Engineer: This site mixes greasy leucine, valine and phenylalanine side chains with arginines, a histidine and exposed loop backbone. How does a nanobody cover the nonpolar parts while satisfying the polar groups beside them? The target is a helix-turn-helix domain-containing protein from the Rhizobium/Agrobacterium group.

Target sequence: MGSGPLSLKTVHTPIGDIGMPNNTETPDTQIDLIWGAEEIAKVIGRSARVTFHLLTTGALPARKVGGRWVIERSKLIAFFTGSAS

Starting nanobody: QVQLQESGGGLVQAGGSLRLSCAVSGSGILVNIMGWYRQAPGKQREFVASINYGGSTKYRDSVKGRFTISRDNAKNTVYLQMNSLKPEDTAVYYCNADIISLTDRDDIDHYWGQGTQVTVSS

The two are predicted to dock like this:
């Protein structure tokens, strides 16, 4: 929100002016899923080993879909901010 | 340092009840799976019950229906409600916890408590 557009093309500004369409690239009210234990590990800053352990022991609010772990980004973040004390 | 402290053991008549507690202390940790094991004199330590962070439980067949495991994640404490106790439940009960560091990106440890004696007399 408070950050200016970074680019002229890959980002949020149309044509010749900053009068960008009010695009957001990933609205936080839409589904924002993280697929795979390695991608989840990157988000939480833990090794793949620890992350897989958390997933397989049922600690994280994730689901296994088609043999792959998936979790909504907001739920993953809330888990650690809610359990950090 | 991480410490597990059991309490609630004691002497009880057959048919009676006891409630064991195990509190995990330590900073910068996530307490994952918690559980109870027991060891009678001359026997190997055996699984009694476990509960994962989300509340899913497992029980040894011989205690199903008599024992109930529960946890309070805010207190990092696990409980074992033991009803309809029998002399064969006599043992030292050990708390066990699967602990993950919140400050080390690659650290998983398992800790045991010191044990609490449960004696069931006929």
């Amino acid at each position: 929100m408070g950050s200016g557009p970074l680019s002229l093309k890959t980002v949020h500004t149309p044509i010749g002016d900053i009068g960008m369409p009010n695009n957001t690239e990933t609205p936080d009210t839409q589904i924002d899923l993280i697929w795979g234990a390695e991608e989840i590990a990157k988000v939480i800053g833990r090794s793949a080993r620890v992350t897989f352990h958390l997933l397989t022991t049922g600690a994280l609010p994730a689901r296994k879909v088609g043999g792959r772990w998936v979790i909504e980004r907001s739920k993953l973040i809330a888990f650690f901010t809610g359990s950090a004390s | 340092q991480v410490q597990l402290q059991e309490s609630g053991g004691g002497l009880v008549q057959a048919g009676g009840s006891l409630r064991l507690s195990c509190a995990v202390s330590g900073s910068g940790i996530l307490v994952n799976i918690m559980g109870w094991y027991r060891q009678a004199p001359g026997k190997q330590r055996e699984f009694v019950a476990s509960i994962n962070y989300g509340g899913s439980t497992k029980y040894r067949d011989s205690v199903k229906g008599r024992f109930t495991i529960s946890r309070d994640n805010a207190k990092n404490t696990v409980y074992l409600q033991m009803n309809s106790l029998k002399p064969e439940d006599t043992a030292v009960y050990y708390c066990n916890a699967d602990i993950i560091s919140l400050t080390d990106r690659d650290d998983i440890d398992h800790y045991w408590g010191q044990g609490t004696q449960v004696t069931v007399s006929s």

Analyst: Every structure and outcome here comes from a prediction model, and none from a laboratory measurement. Numbering runs sequentially along each chain, without an antibody scheme. Each step alters the template, meaning the best design so far.

Engineer: Take Ile100→Gly, Thr103→Tyr and Ile108→Asn in the binder's CDR3. Ile100 packs on target His53 and Leu54, Ile108 on target Val50 and His53, and Thr103 grazes target Arg46.

Analyst: That is a large predicted loss, with no reliable pose. Removing both isoleucines probably uncovers the nonpolar face of that target helix, although the tyrosine could contribute too.

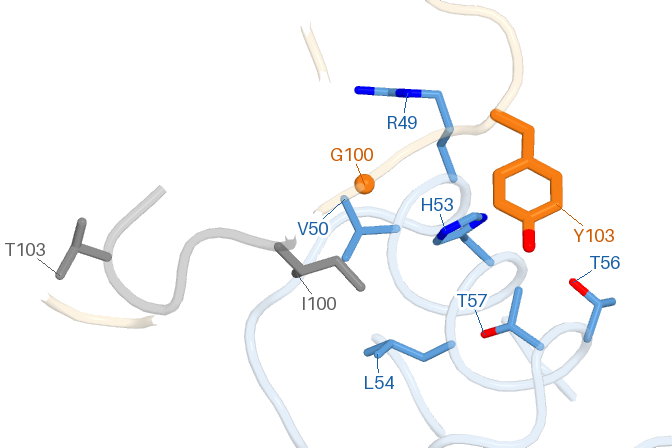
Thr103→Tyr and Ile100→Gly on the template's pose near target Val50, His53 and Leu54, with old side chains gray, new ones orange and target residues blue. In every panel, a dashed line is a polar contact in that particular model; the text goes by what most predictions agree on, which may be fewer bonds.

Engineer: What about Asp98→Thr, Leu102→Asp and Ile108→Thr? Asp98 hydrogen-bonds to target His53, Leu102 touches target Phe80 and bonds through its backbone to target Arg46, and Ile108 lies on the helix.

Analyst: The combination is predicted to be harmful, and the model cannot place it with confidence. A carboxylate beside phenylalanine is plausibly costly, but the blame cannot be divided.

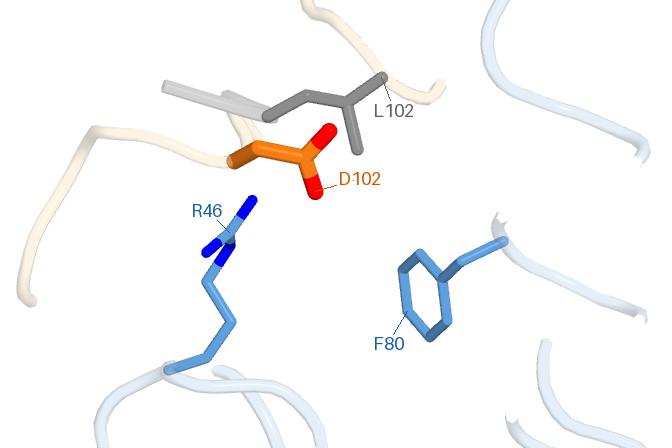
Leu102→Asp on the template's pose, with target Arg46 and Phe80.

Engineer: And Asp104→Glu alone? The aspartate only brushes target Arg46.

Analyst: It comes out ahead in the prediction, so Glu104 enters the template. Its backbone now hydrogen-bonds to target Arg46. Since the charge is unchanged, the longer side chain may simply let the loop settle differently.

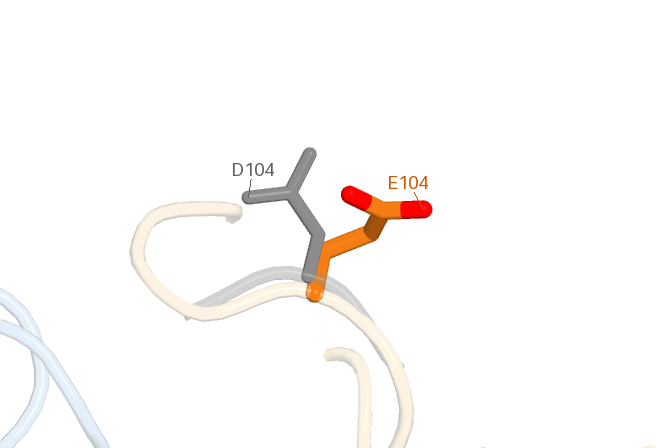
Asp104→Glu, with no target residue near enough to draw.

Engineer: Consider Asp98→Gln, at the residue that bonds to and packs against target His53.

Analyst: The prediction puts it far behind, without a trustworthy pose. Glutamine can still form hydrogen bonds, but it is longer and uncharged, and either difference could upset the pairing with histidine.

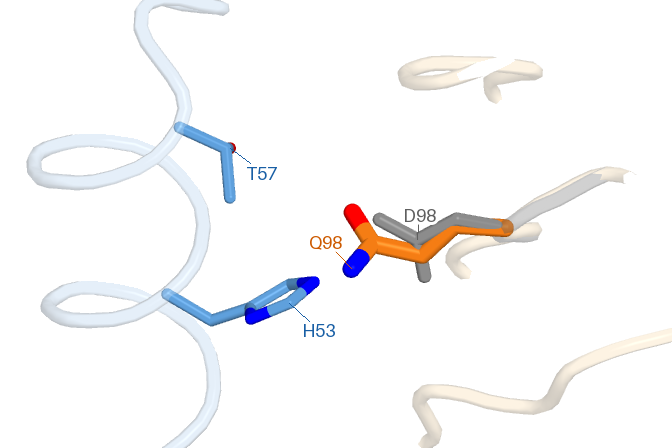
Asp98→Gln on the template's pose, with target His53 and Thr57.

Engineer: How do Asn52→Leu, Tyr53→Arg and Arg105→Gly fare? In CDR2, Asn52 bonds to the backbone of target Thr57, and Tyr53 rests on target Ala59 and Phe79. Arg105 bonds to target Gly45 and Ser47.

Analyst: They are predicted to be strongly deleterious, and no dependable complex emerges. Leucine cannot make asparagine's side-chain bond, arginine brings charge to a nonpolar patch, and glycine loosens the loop. Any of these might matter.

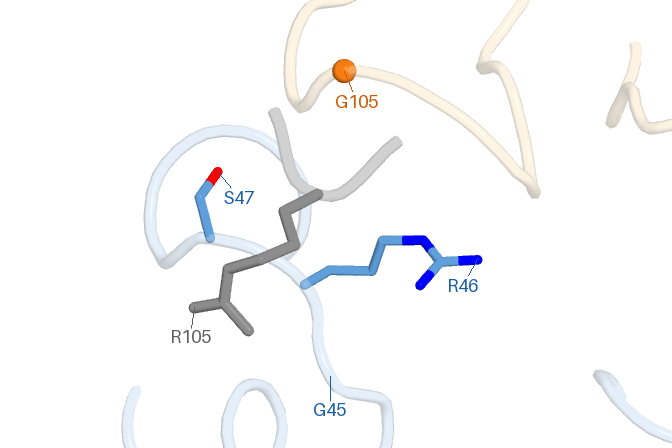
Arg105→Gly on the template's pose, with target Gly45, Arg46 and Ser47.

Engineer: Suppose we take Gly54→Asn, Thr103→Val and Asp107→Tyr. These positions lightly touch target Gly58, Arg46, and Arg49 with Val50, respectively.

Analyst: This is a predicted gain, and all three join the template. Binder Asn54 hydrogen-bonds to the backbone of target Gly58, while Val103 and Tyr107 remain marginal. The new bond is a tempting explanation, but this step does not isolate it.

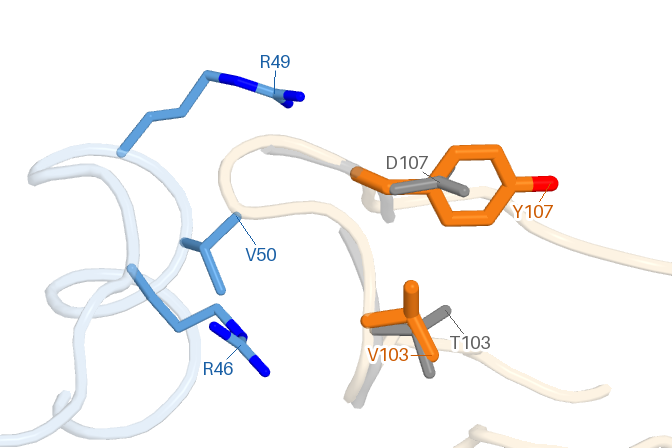
Asp107→Tyr and Thr103→Val, with target Arg46, Arg49 and Val50.

Engineer: What happens with Tyr53→His, Ile100→Leu and Ser101→Pro? Tyr53 covers target Ala59 and Phe79, Ile100 covers target His53 and Leu54, and Ser101's backbone bonds to target Arg46.

Analyst: The set is predicted to be very harmful, leaving the pose uncertain. Proline restricts the backbone and may distort the loop, while the other substitutions reshape side chains that pack on the target.

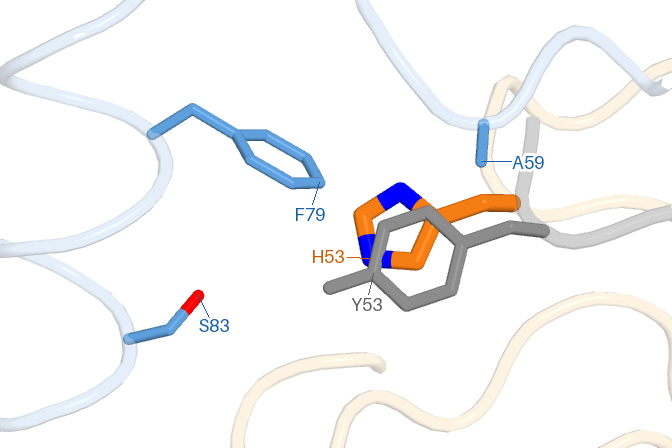
Tyr53→His, with target Ala59, Phe79 and Ser83.

Engineer: Try Asn32→Leu, Tyr53→Lys and Asp98→Glu. Asn32 in CDR1 hydrogen-bonds to target Thr57, Tyr53 still meets target Ala59 and Phe79, and Asp98 pairs with target His53.

Analyst: The variant comes out far behind in the prediction. Glu98 keeps the histidine contacts, but Leu32 trades its bond for packing on target Leu54. Lys53 keeps target Ala59 and gains a backbone bond to Thr57, yet leaves Phe79. Binder Asn52 and Asn54 also exchange their original bonds for other contacts, so a disturbed CDR2 may be responsible.

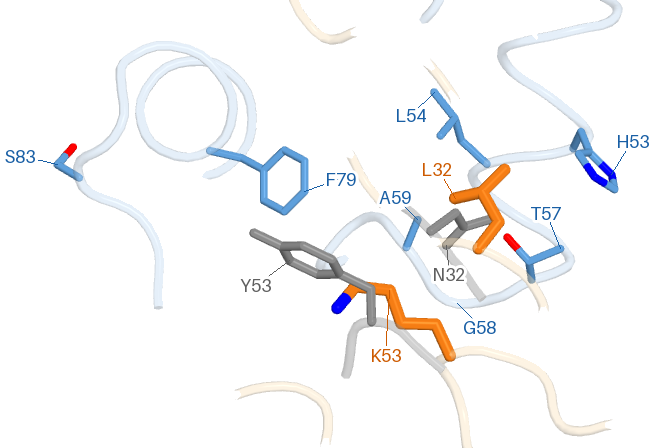
Tyr53→Lys and Asn32→Leu, with target His53, Leu54, Thr57, Ala59 and Phe79.

Engineer: And Asn54→Glu by itself, where the asparagine bonds to the backbone of target Gly58?

Analyst: A predicted loss follows. The glutamate merely skims target Gly58 through Pro61, and the bond disappears. An amide can donate a hydrogen bond to a backbone carbonyl and a carboxylate cannot, which may explain it.

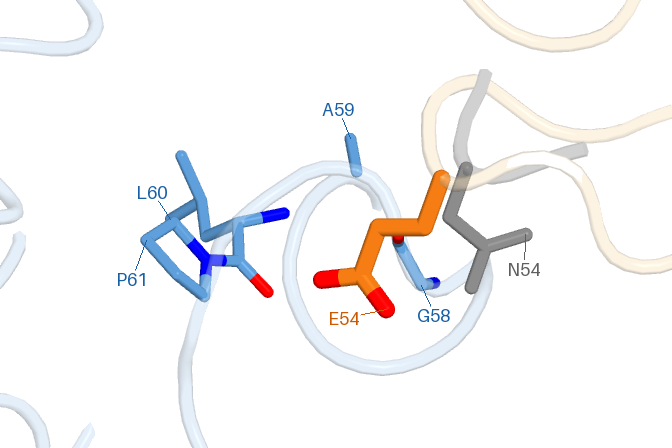
Asn54→Glu, with target Gly58, Ala59, Leu60 and Pro61.

Engineer: What of Tyr53→Leu, Asp98→Glu and Arg105→Tyr? Tyr53 packs on target Ala59 and Phe79, Asp98 bonds to target His53, and Arg105's backbone bonds to target Ser47.

Analyst: Together they are predicted to be beneficial, and they become part of the template. Leu53 and Glu98 preserve their predecessors' contacts. Tyr105 keeps the backbone pairing with target Ser47 and lies across Gly45, Arg46 and Ser47. Binder Asn54 now packs on target Gly58, and Glu104 recovers a backbone bond to Arg46 that had lapsed. Replacing a positive charge near the target's arginines with a ring may help, though the credit is shared.

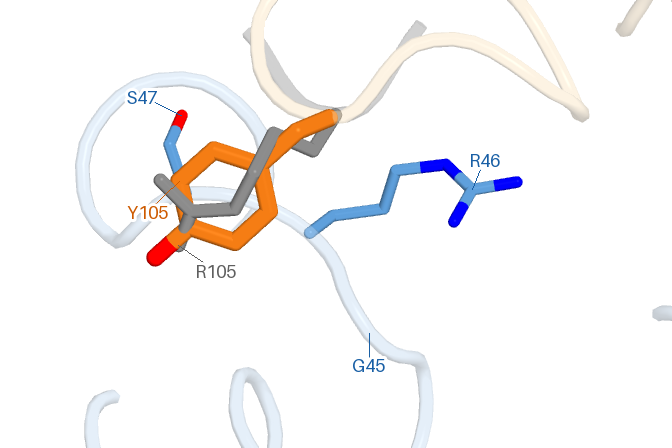
Arg105→Tyr, with target Gly45, Arg46 and Ser47.

Engineer: Then Leu30→Ile, Tyr105→Asn and Tyr107→Trp? Leu30 contacts target Phe79, Tyr105 spans target Gly45 to Ser47, and Tyr107 is at the fringe of target Arg49 and Val50.

Analyst: The predicted loss is large. Ile30 still reaches target Phe79, but the pose shifts, and neither Asn105 nor Trp107 holds a steady contact. Binder Ser101 and Glu104 lose their bonds to target Arg46, and Asp106 loses its salt bridge to target Arg49. CDR3 seems to slip, perhaps for want of Tyr105's packing or because tryptophan is bulky.

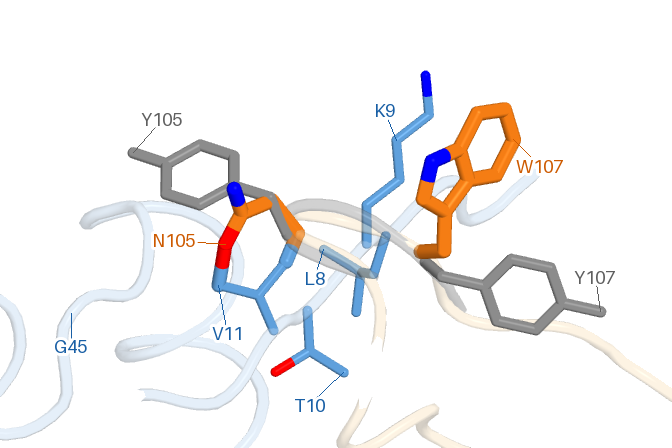
Tyr105→Asn and Tyr107→Trp, with the old binder laid onto the new pose, beside target Leu8 to Val11 and Gly45.

Engineer: Consider Leu30→Gly, Asp106→Pro and Tyr107→Arg. Leu30 leans on target Phe79, Asp106 bonds to target Ser47 and forms that salt bridge, and Tyr107 grazes target Arg49 and Val50.

Analyst: These are predicted to be highly deleterious, and no convincing pose results. Removing an acid and adding an arginine beside target Arg49 could turn attraction into repulsion, while glycine offers Phe79 no side chain.

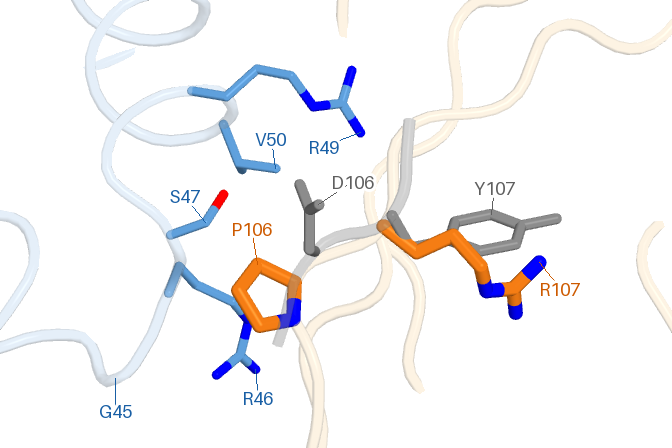
Asp106→Pro and Tyr107→Arg on the template's pose, with target Arg46, Ser47, Arg49 and Val50.

Engineer: What does Glu98→Tyr do alone? The glutamate bonds to and packs on target His53.

Analyst: It falls far behind in the prediction. Tyrosine packs on the histidine without the hydrogen bond. Binder Asn32 and Ile100 pick up contacts with that histidine, while Ile108 leaves target Arg49. Since aspartate and glutamate both serve here, and glutamine and tyrosine do not, the carboxylate is probably what counts.

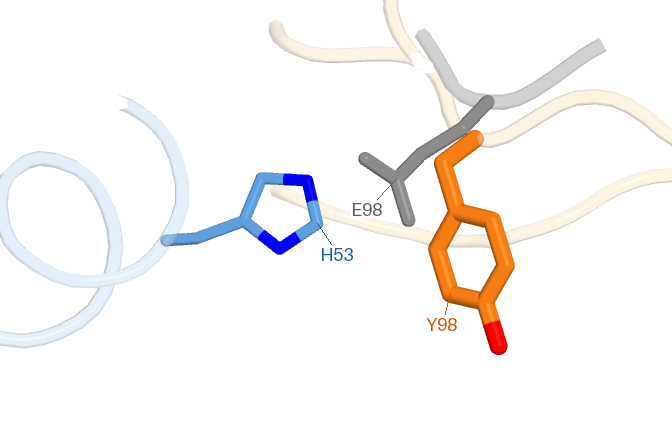
Glu98→Tyr, with target His53.

Engineer: And Asp106→Gln, changing the partner of target Ser47 and Arg49?

Analyst: That substitution is predicted to be severely harmful. Gln106 only brushes target Arg46, and the binder moves: Leu53 leaves target Phe79, and Asn52 and Ser101 lose their bonds, despite some new contacts around target Thr57 and Ala59. The short, charged aspartate likely anchors the whole pose.

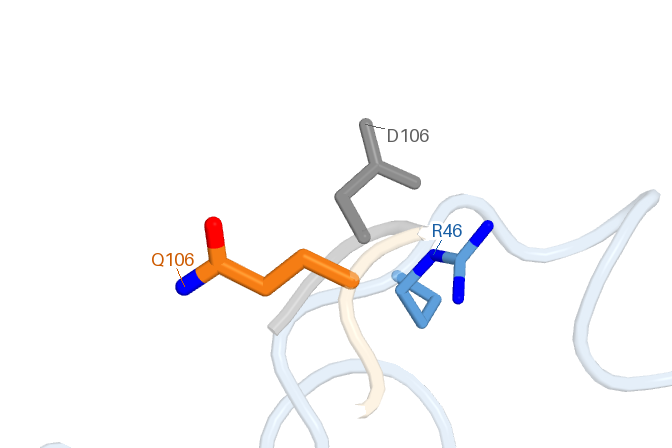
Asp106→Gln, with the old binder laid onto the new pose, beside target Arg46.

Engineer: How about Ile33→Asp, Glu98→Phe and Val103→Leu? Ile33 packs on target Thr57, Glu98 pairs with target His53, and Val103 hardly reaches target Arg46.

Analyst: They bring a large predicted loss and no reliable placement. Losing the acid at 98 may suffice, and a charge in place of Ile33 could add to the cost.

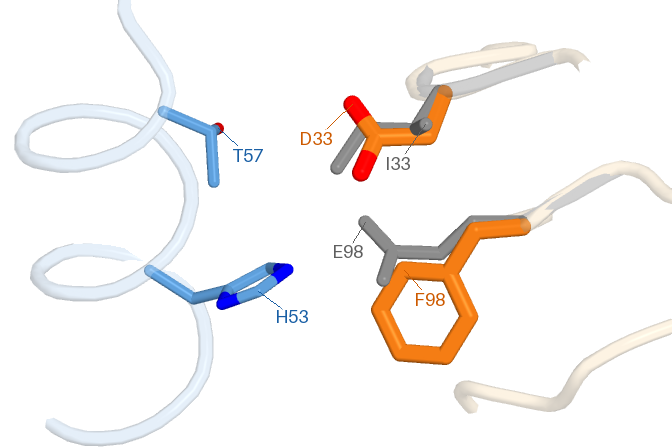
Glu98→Phe and Ile33→Asp on the template's pose, with target His53 and Thr57.

Engineer: Take Ser27→Tyr in CDR1, where the serine has no lasting target contact.

Analyst: It is predicted to be neutral, and the template keeps serine. Tyrosine finds no steady partner either, so this position probably lies outside the interface.

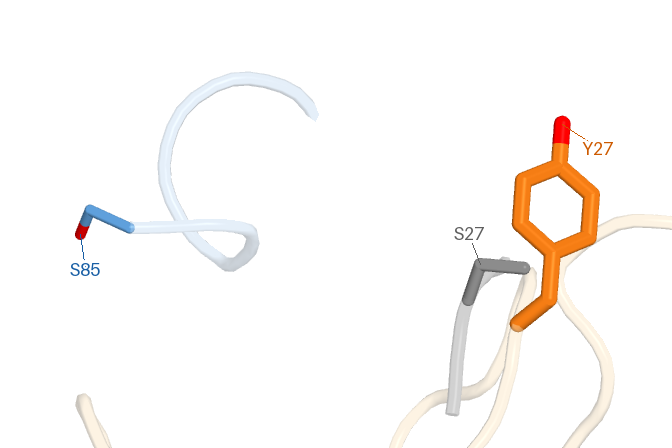
Ser27→Tyr, with target Ser85.

Engineer: What follows from Glu98→Ser, Ser101→Leu and Tyr107→Thr? Glu98 bonds to target His53, Ser101's backbone bonds to target Arg46, and Tyr107 skims target Arg49 and Val50.

Analyst: The prediction places this far behind, with the pose unresolved. The missing carboxylate is again a suspect, although the other substitutions cannot be cleared.

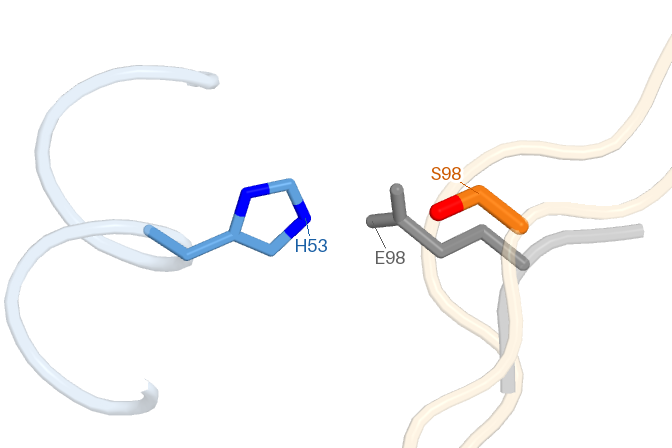
Glu98→Ser, with target His53.

Engineer: And Glu98→Thr, Ile100→Thr and Tyr107→Phe? Glu98 holds target His53, Ile100 packs on target Leu54, and Tyr107 stays at the edge of target Arg49 and Val50.

Analyst: They are predicted to be very harmful, again without a credible pose. The threonines remove both a charge and nonpolar bulk facing the same helix, which seems a likelier cause than the lost tyrosine hydroxyl.

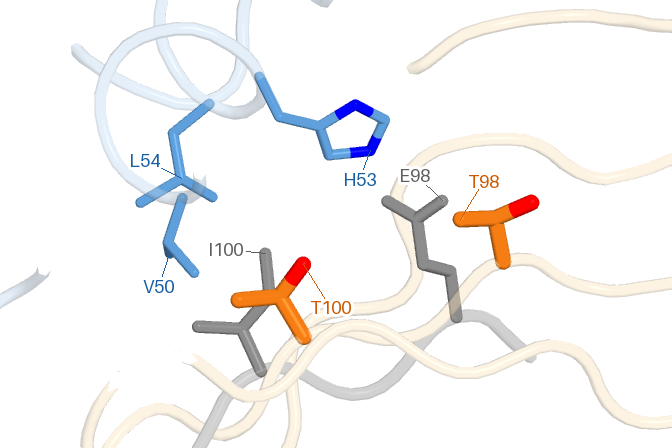
Ile100→Thr and Glu98→Thr, with target Val50, His53 and Leu54.

Engineer: Which design stands best overall?

Analyst: The template carrying Tyr53→Leu, Gly54→Asn, Asp98→Glu, Thr103→Val, Asp104→Glu, Arg105→Tyr and Asp107→Tyr. It comes out far ahead of the start in the prediction, though confidence in its interface is only moderate.

Its sequence is: QVQLQESGGGLVQAGGSLRLSCAVSGSGILVNIMGWYRQAPGKQREFVASINLNGSTKYRDSVKGRFTISRDNAKNTVYLQMNSLKPEDTAVYYCNAEIISLVEYDYIDHYWGQGTQVTVSS

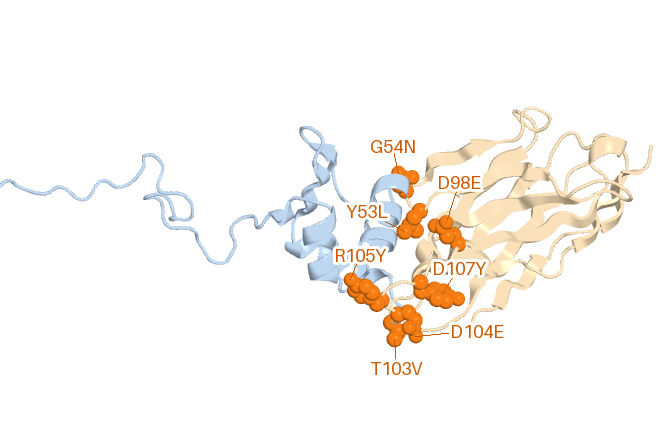
The final complex, with the target pale blue, the binder pale orange and side chains that differ from the start as orange spheres.

Engineer: So what does this target want from a binder?

Analyst: The predictions most clearly favor two acids: aspartate or glutamate at binder position 98 for target His53, and aspartate at 106 for target Ser47 and Arg49. Glutamate is preferred to aspartate at 104, and asparagine to glutamate at 54.

The remaining preferences rest on modelled contacts and combined substitutions, so they are less certain. Binder Leu30 and Leu53 cover target Phe79, Leu102 covers Phe80 and Ala84, and Ile100 and Ile108 cover the helix from Arg49 to Leu54. Binder Asn32, Ile33 and Asn52 surround target Thr57. The CDR3 backbone bonds to target Arg46 and Ser47, with binder Tyr105 lying over that loop.

The predictions argue against neutralizing either key acid and, more tentatively, against shrinking or charging the nonpolar contacts or putting proline into the CDR3 stretch that grips the target's loop.